Refining a nanobody against a YwqK family antitoxin

The target is a bacterial antitoxin of the YwqK family, or possibly one domain of it. The binder is a nanobody of 114 residues.

Target sequence: MEINKVYGTLDGSWTKWYADGKKEEEGKYKGGIKVGTWSRFSMAGTIVEEWNYDTKGRNLYEITYYDNGTVKEYRVFFSKTIQEYNVDGSIKGDKIPFN

Starting nanobody: QVQLVESGGGLVQAGGSLRLSCAASGSTLSTKDVGWYRQAPGKQRELVAAIFPFDVPAYADSVKGRFTLSRDNAKNTVYLQMNSLKPEDTAVYYCNVLDRGDYWGQGTQVTVSS

Co-folded model of the target and the binder:
């Protein structure tokens, strides 16, 4: 019995939509691998999360946002640090290393 | 399509400095995530420095404290200032915009003699 499936290779822009037609998530594929900047949005159309992949598909950073659009948490995988922010945009404490 | 041209490489003694340039045409870099990569002979290309949203720079441990990214939007150019160069920094250096994928320029050779 053959279990192979016919797959389309994802290449180019990719978008996921809420039922009301607003964007939920968007980004780009190259050769089936996520690349570049990816974004996720609330149902109100505000950015919730942003992340990035390098040319080898490695995750470089993730940013989460407060409802007002300011940065809440900035996680940089490349340098292995996390910076938290207050809702007014000011730095909330020291950078935190992670593993 | 954005076109990127690397320049500023050369031969320098250990401890010296070089400034690399990544000049763009065909689109602006001001809203783009830009990374500097290097490839030494027989090794894979590696990311050494990048500038991320809100102009947040990040550096590989091997270059942290010695390399500094900057952006000049008027010239549509990103710079990599390389100080305290070591022979281990010898490589061809490339810049890229992260959403461009597999498009690479010729790069610029950096050679650090001991």
């Amino acid at each position: 019995m053959e279990i192979n499936k016919v797959y389309g290779t994802l290449d180019g822009s990719w978008t996921k939509w809420y039922a009301d037609g607003k964007k939920e998530e968007e980004g780009k594929y190259k050769g089936g691998i996520k690349v570049g900047t990816w974004s996720r949005f609330s149902m109100a159309g505000t950015i919730v999360e942003e992340w990035n992949y390098d040319t080898k598909g490695r995750n470089l950073y993730e940013i989460t946002y407060y409802d007002n659009g300011t940065v809440k948490e900035y996680r940089v995988f490349f340098s292995k640090t996390i910076q938290e922010y207050n809702v007014d945009g000011s730095i909330k404490g020291d950078k935190i290393p992670f593993n | 399509q954005v076109q990127l041209v690397e320049s500023g490489g050369g031969l320098v003694q250990a401890g010296g400095s070089l400034r690399l340039s990544c000049a763009a045409s065909g689109s602006t870099l001001s809203t783009k995530d830009v990374g500097w990569y290097r490839q030494a002979p027989g090794k894979q290309r590696e990311l050494v420095a990048a500038i991320f949203p809100f102009d947040v720079p990040a550096y590989a441990d091997s270059v942290k404290g010695r390399f500094t990214l900057s952006r000049d939007n008027a010239k549509n150019t990103v710079y990599l200032q390389m100080n305290s160069l070591k022979p281990e920094d010898t490589a061809v250096y490339y810049c890229n915009v992260l959403d461009r994928g597999d498009y690479w320029g010729q790069g610029t050779q950096v050679t650090v003699s001991s």

The site combines strands bearing the target's Tyr61, Ile63, Tyr74 and Val76 with loops bearing Lys30, Asp54, Thr55, Leu60 and Phe78. Numbering runs sequentially along each chain and follows no antibody scheme. Every structure and effect here is computed by a prediction model, not measured. Substitutions are made in the binder, each time on the best design so far, called the template.

The first design is P53S/Y59A, both in CDR2. Pro53 rests on the target's Tyr61 and Ile63 and makes a backbone hydrogen bond to Tyr74, while Tyr59 only grazes the target's Phe78 and Ser79. The pair is predicted to render the binder far less potent. The model cannot place it reliably, and either the lost proline rigidity or the lost aromatic bulk could be responsible.

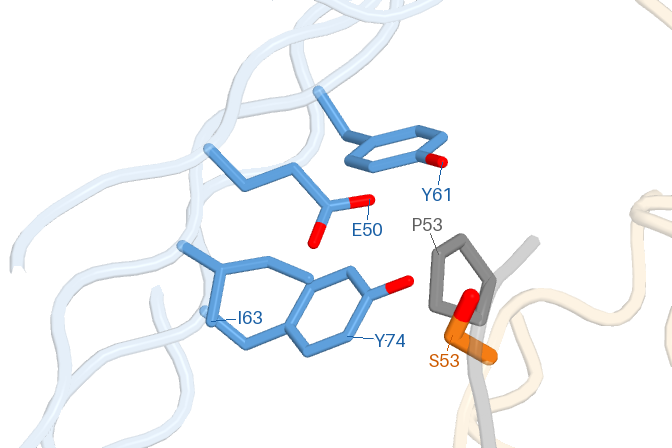
P53S beside the target's Glu50, Tyr61, Ile63 and Tyr74, with the old side chain gray, the new one orange and target residues blue. Here and below, any dashes link polar atoms that lie close in one sampled model; the text counts only contacts that most of the models share.

F52L/L98I alters both CDR2 and CDR3. Phe52 lies against the target's Leu60, Tyr61 and Val76, and Leu98 brushes its Asn52, Tyr53 and Leu60. The pair appears beneficial to predicted binding and becomes the template. Leu52 keeps the target's Tyr61 and Val76, while Ile98 settles onto its Asp54 and Leu60. The binder's Lys64 gains a hydrogen bond to the target's Ser79 backbone, and the binder's Asp33 loses one to Tyr61. Branched Ile98 may fit more snugly, but the credit cannot be divided.

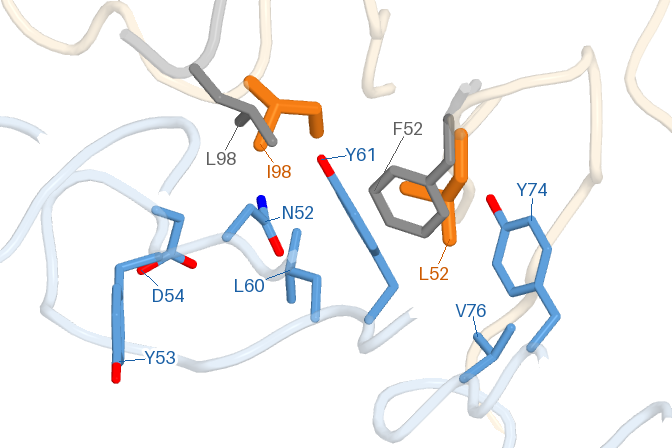
F52L/L98I with the target's Asp54, Leu60, Tyr61 and Val76.

In V56L/Y59V, the binder gives up Val56, which leans on the target's Tyr74, and the lightly engaged Tyr59. The predicted affinity trails the template's by a wide margin. No dependable complex emerges. Leucine may crowd Tyr74, or the binder may need a ring at position 59.

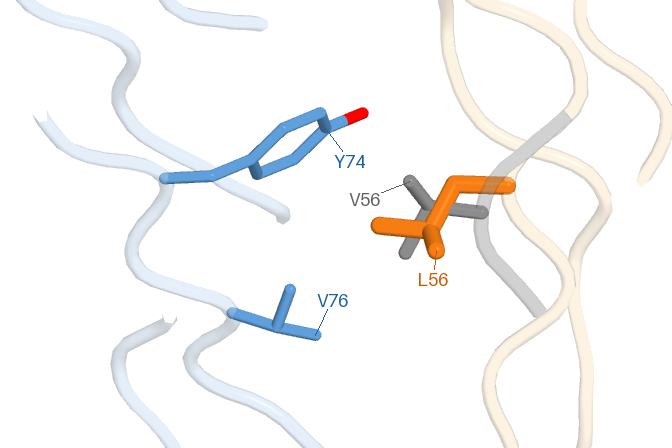
V56L near the target's Tyr74 and Val76.

L52F/D99N replaces Leu52, on the target's Tyr61 and Val76, and CDR3's Asp99, on the target's Gly36. Per the model, this probably lowers affinity sharply. Phe52 again reaches the target's Leu60, and Asn99 hydrogen bonds to the target's Asn52, but the binder's Leu47 and Ile98 both leave Leu60. The larger ring may displace them, though the lost charge could also matter.

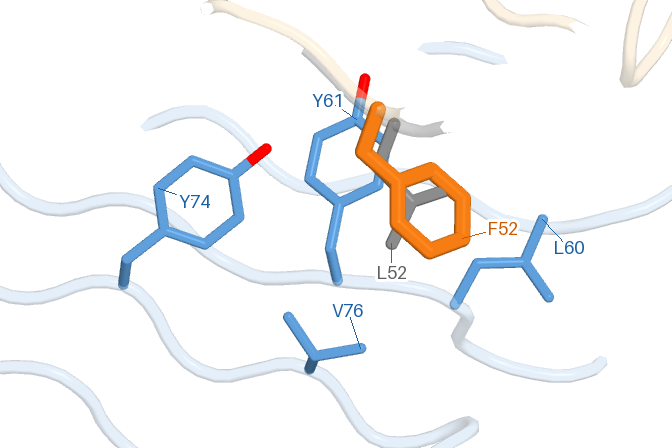
L52F with the target's Leu60, Tyr61, Tyr74 and Val76.

A58M/I98K changes CDR2's Ala58, which sits against the target's Phe78, and Ile98, on the target's Asp54 and Leu60. Carrying both, the binder is predicted to be severely impaired. Its placement becomes uncertain. Methionine may be too long for the spot, or lysine too polar for Leu60.

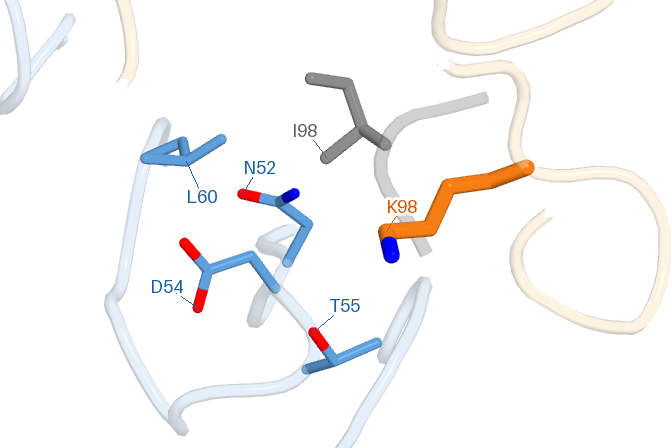
I98K laid onto the template's pose, near the target's Asn52, Asp54, Thr55 and Leu60.

G101D adds a side chain in CDR3, where Gly101 hardly reaches the target's Thr55. It renders the binder more potent in the prediction and is carried forward, making the template F52L/L98I/G101D. Asp101 both nestles against Thr55 and hydrogen bonds to it. A carboxylate is a natural partner for a threonine hydroxyl, which plausibly explains the gain.

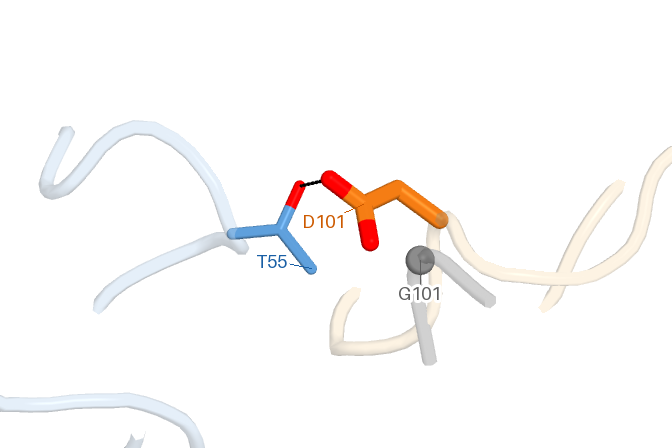
G101D beside the target's Thr55.

Next door, R100D reverses the charge of Arg100, which only skims the target's Thr55. This appears inconsequential for modelled binding, and the template stands. Asp100 merely grazes the target's Lys30 and Thr55, so the position is probably too peripheral for charge to count.

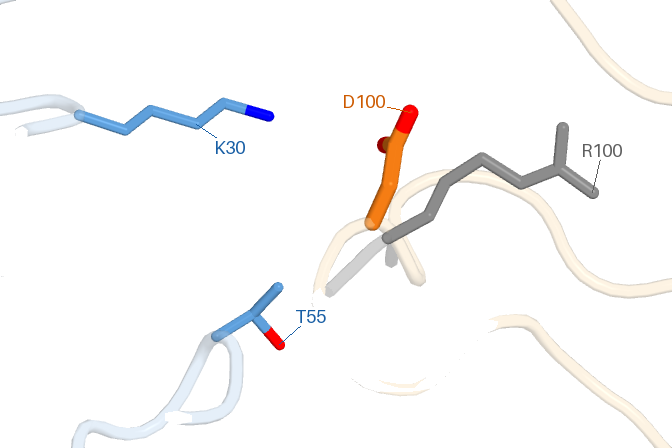
R100D near the target's Lys30 and Thr55.

D99S shortens and neutralizes the residue resting on the target's Gly36. The computed affinity trails that of the template. Ser99 hydrogen bonds to the target's Asn52 and Tyr53 backbone, but the binder's Leu47 leaves Leu60, its Ile98 leaves Asp54, and its Asp102 loses a salt bridge to the target's Lys30. The new bonds may come at the price of shifting the loop.

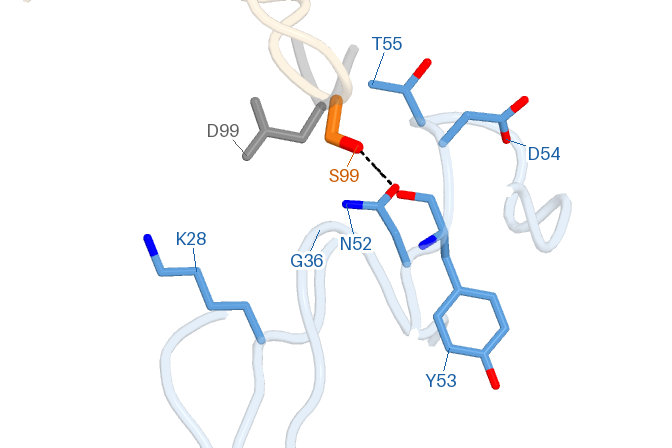
D99S among the target's Gly36, Asn52, Tyr53 and Asp54.

P57I/D99S repeats that change beside the target's Gly36 and also replaces CDR2's Pro57, which has no lasting target contact. Per the model, the pair probably lowers affinity. Ser99 makes the same bonds, and Ile57 just brushes the target's Lys95. The binder's Ala50 takes over from its Ala60 on the target's Phe78, while its Leu47 and Ile98 again lose contacts. Isoleucine evidently does not rescue the serine.

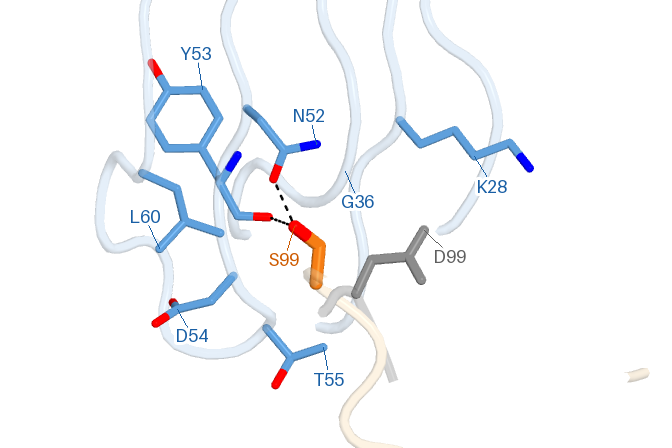
D99S, from the P57I/D99S design, near the target's Gly36, Asn52, Tyr53 and Leu60.

P57I alone isolates the change at that noncontacting proline. Carrying it, the binder is impaired in predicted binding relative to the template. Ile57 again skims the target's Lys95, and the binder's Phe54 gains the target's Tyr65, but the same rearrangement at Phe78 and losses at Leu60 and Asp54 recur. Proline probably helps by shaping the backbone, and so how the binder sits.

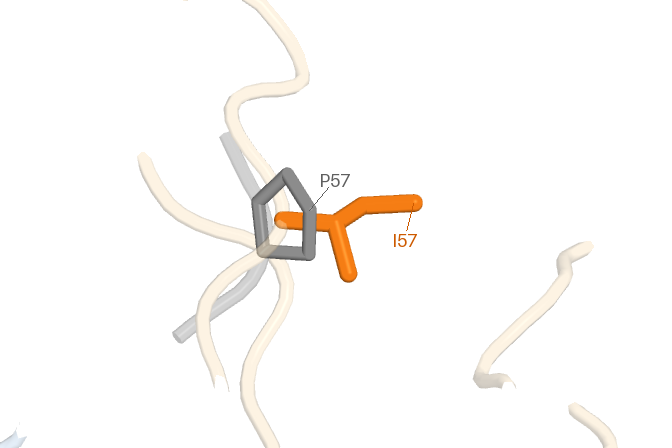
P57I, with no target residue close enough to be drawn.

P53K/P57I also replaces Pro53, which lies on the target's Tyr61 and bonds through its backbone to Tyr74. The pair is predicted to render the binder neither more nor less potent, so it is not kept. Lys53 preserves both contacts and adds a salt bridge to the target's Glu50, while Ile57 makes a backbone hydrogen bond to the target's Lys95. Since P57I alone loses ground, lysine seems to compensate, perhaps by reaching Glu50 while its long stem covers Tyr61.

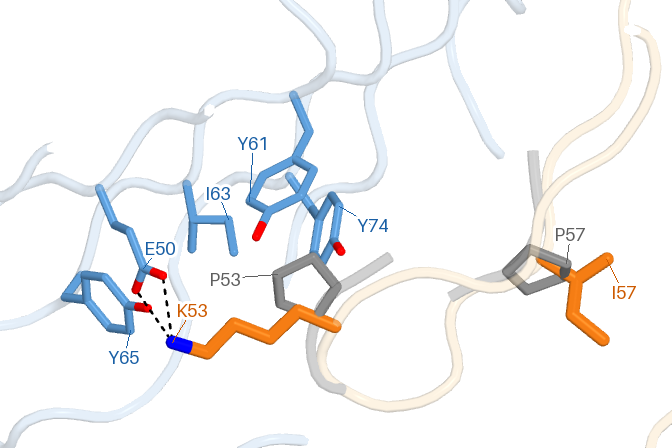
P53K/P57I with the target's Glu50, Tyr61 and Tyr74.

I98L/D99Q changes the neighbors that touch the target's Asp54, Leu60 and Gly36. It appears detrimental to predicted binding. Leu98 holds no stable contact, Gln99 lies against the target's Asn52, and the binder's Asp102 loses its bridge to Lys30. Either substitution could be unseating CDR3.

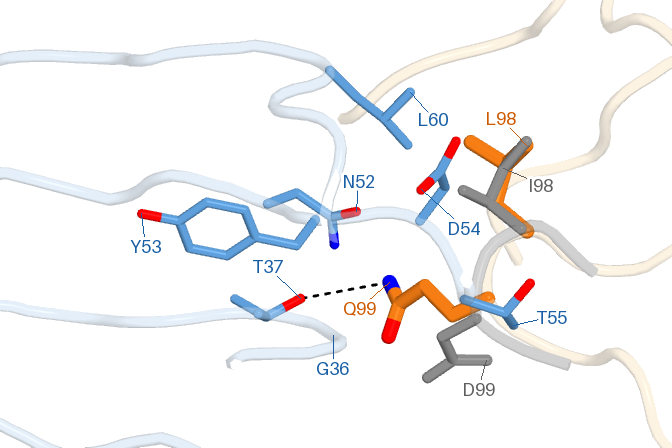
I98L/D99Q near the target's Gly36, Asn52, Asp54 and Leu60.

I98E puts an acid where isoleucine meets the target's Asp54 and Leu60. The expected affinity falls far below the template's. The model finds no convincing arrangement. Glutamate would plausibly repel Asp54 and make a poor partner for greasy Leu60.

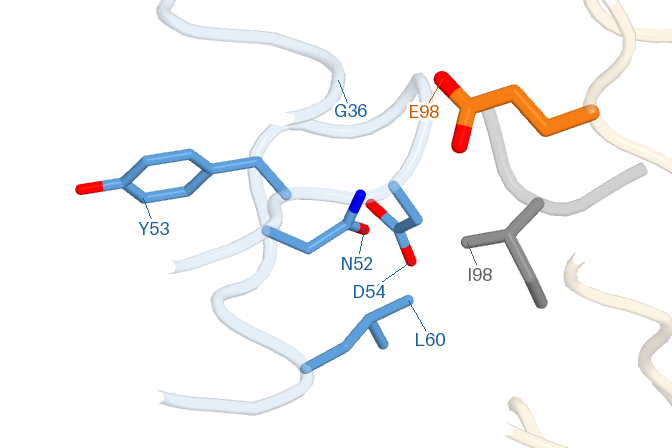
I98E near the target's Asn52, Asp54 and Leu60.

L52R/D101R replaces Leu52, on the target's Tyr61 and Val76, and Asp101, bonded to the target's Thr55. Per the model, this probably lowers affinity drastically. No trustworthy pose results. One arginine brings charge to a hydrophobic patch and the other removes a hydrogen bond acceptor, and either might suffice.

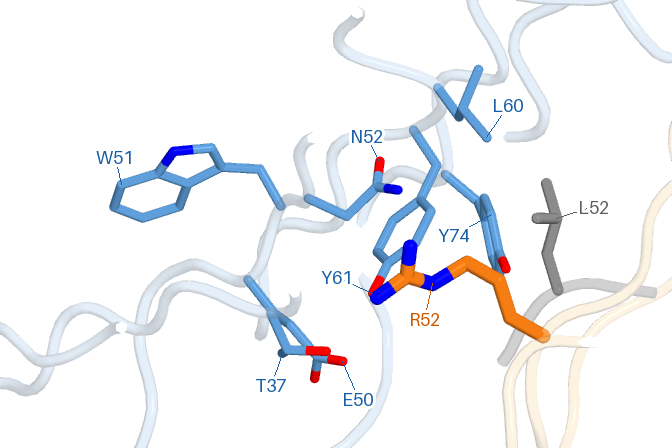
L52R laid onto the template's pose, near the target's Glu50, Leu60, Tyr61 and Tyr74.

P53K/R100D changes the proline at the target's Tyr61 and Tyr74 and the arginine skimming its Thr55. Carrying both, the binder is essentially unchanged in predicted binding, and the template stays. Lys53 again bridges to the target's Glu50, Asp100 remains marginal, and the binder's Asp33 gains hydrogen bonds to the target's Asn52 and Tyr61. The contacts do not explain why these additions bring no gain.

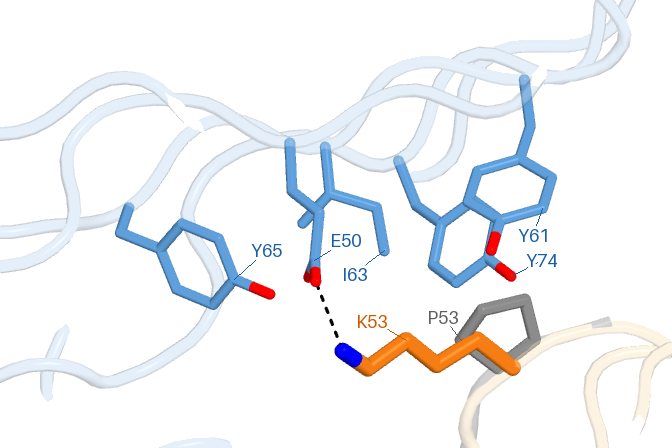
P53K with the target's Glu50, Tyr61 and Tyr74.

D101I swaps the aspartate bonded to the target's Thr55 for a hydrophobic residue. It renders the binder much less potent in the model. Ile101 touches the target's Lys30, Val35 and Thr55, but the hydrogen bond is gone and the binder's Ile98 leaves Asp54. This polar edge seems to value the right chemistry over broader contact.

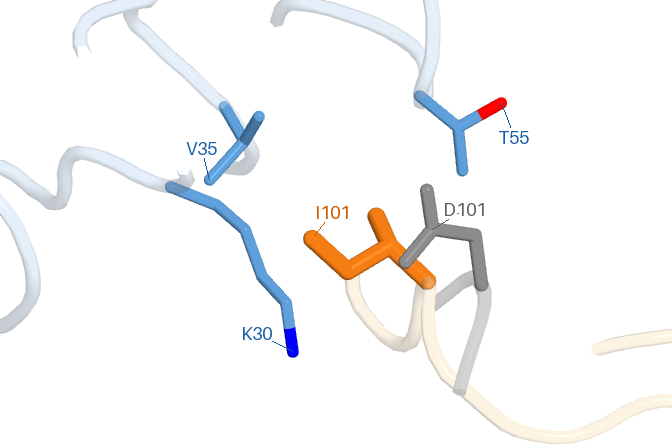
D101I, with the old binder laid onto the new pose, near the target's Lys30, Val35 and Thr55.

Y59H replaces the tyrosine grazing the target's Phe78 and Ser79. It appears inconsequential for predicted binding and is not adopted. His59 makes a backbone hydrogen bond with Ser79, and the binder's Asp101 gains a salt bridge to the target's Lys30. Histidine may simply be an adequate stand-in for the tyrosine ring.

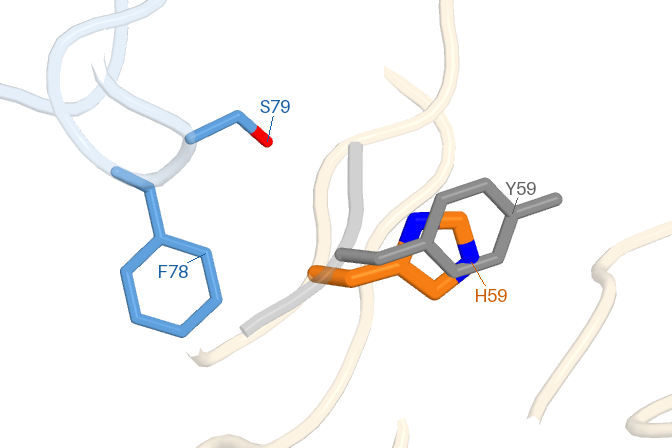
Y59H beside the target's Phe78 and Ser79.

I98T keeps the branching of the isoleucine on the target's Asp54 and Leu60, but is smaller and polar. The predicted affinity trails the template's badly. Thr98 does little more than brush the target's Asn52, suggesting that branching is not enough without hydrophobic bulk.

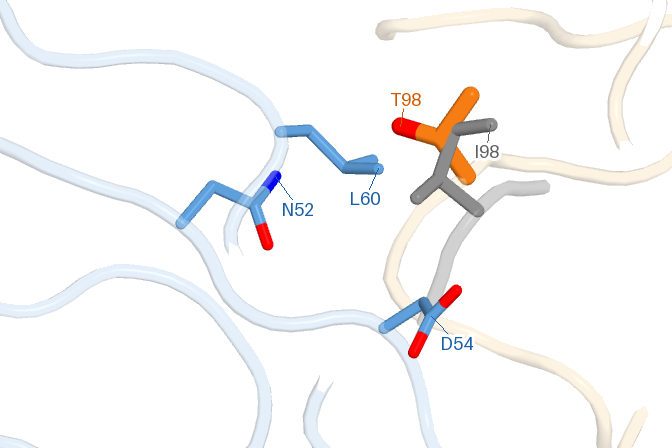
I98T near the target's Asn52, Asp54 and Leu60.

D102E lengthens the CDR3 acid that forms a salt bridge with the target's Lys30. Per the model, it probably lowers affinity steeply. Glu102 lies against the target's Thr55 instead, as does the binder's Trp104. The charge is the same, so the bridge probably depends on aspartate's shorter reach.

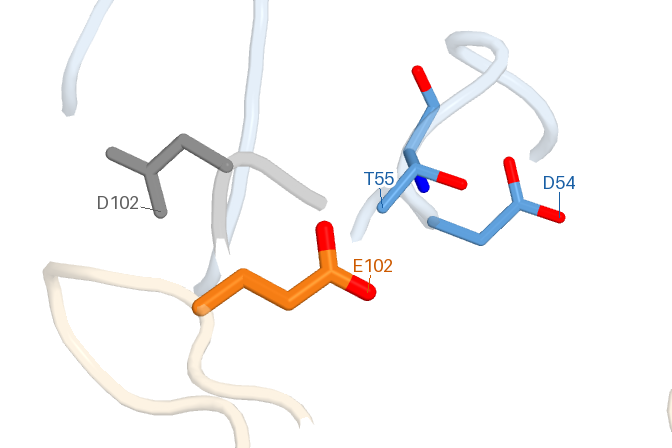
D102E, with the old binder laid onto the new pose, near the target's Asp54 and Thr55.

The best design overall is F52L/L98I/G101D. It is predicted to bind far better than the starting nanobody, with moderate confidence in the modelled interface.

Final sequence: QVQLVESGGGLVQAGGSLRLSCAASGSTLSTKDVGWYRQAPGKQRELVAAILPFDVPAYADSVKGRFTLSRDNAKNTVYLQMNSLKPEDTAVYYCNVIDRDDYWGQGTQVTVSS

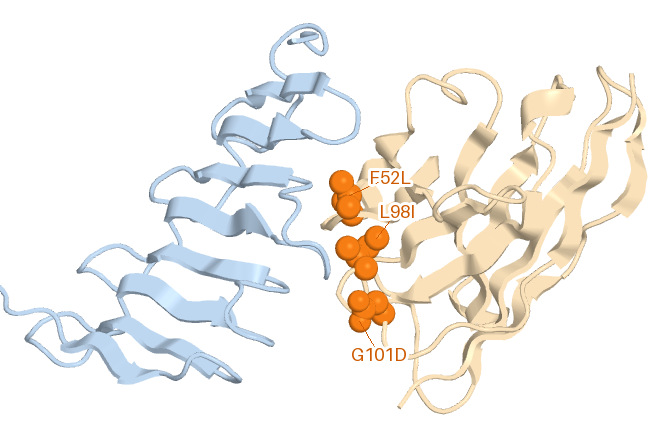
The final complex, with the target pale blue, the binder pale orange and the side chains that differ from the start as orange spheres.

For this target, the predictions favor hydrophobic cover on the strands and short acids at the loop edge. In CDR2, Leu52, Pro53, Phe54 and Val56 cover the target's Tyr61, Ile63, Val71, Tyr74 and Val76, with Pro57 probably setting the shape. The binder's Leu47, Ala58 and Ala60 meet the target's Phe78, and its Asp61 and Lys64 reach the target's Lys80 and Ser79. In CDR3, the model prefers isoleucine at 98 against the target's Leu60, and aspartate at 99, 101 and 102, facing the target's Gly36, Thr55 and Lys30 respectively.

The binder tolerates Lys53, His59 and Asp100 without predicted gain. The predictions argue against polar or charged residues at 98, isoleucine at 57 or 101, a longer acid at 102, and new hydrogen bonds at 99 that cost the surrounding contacts.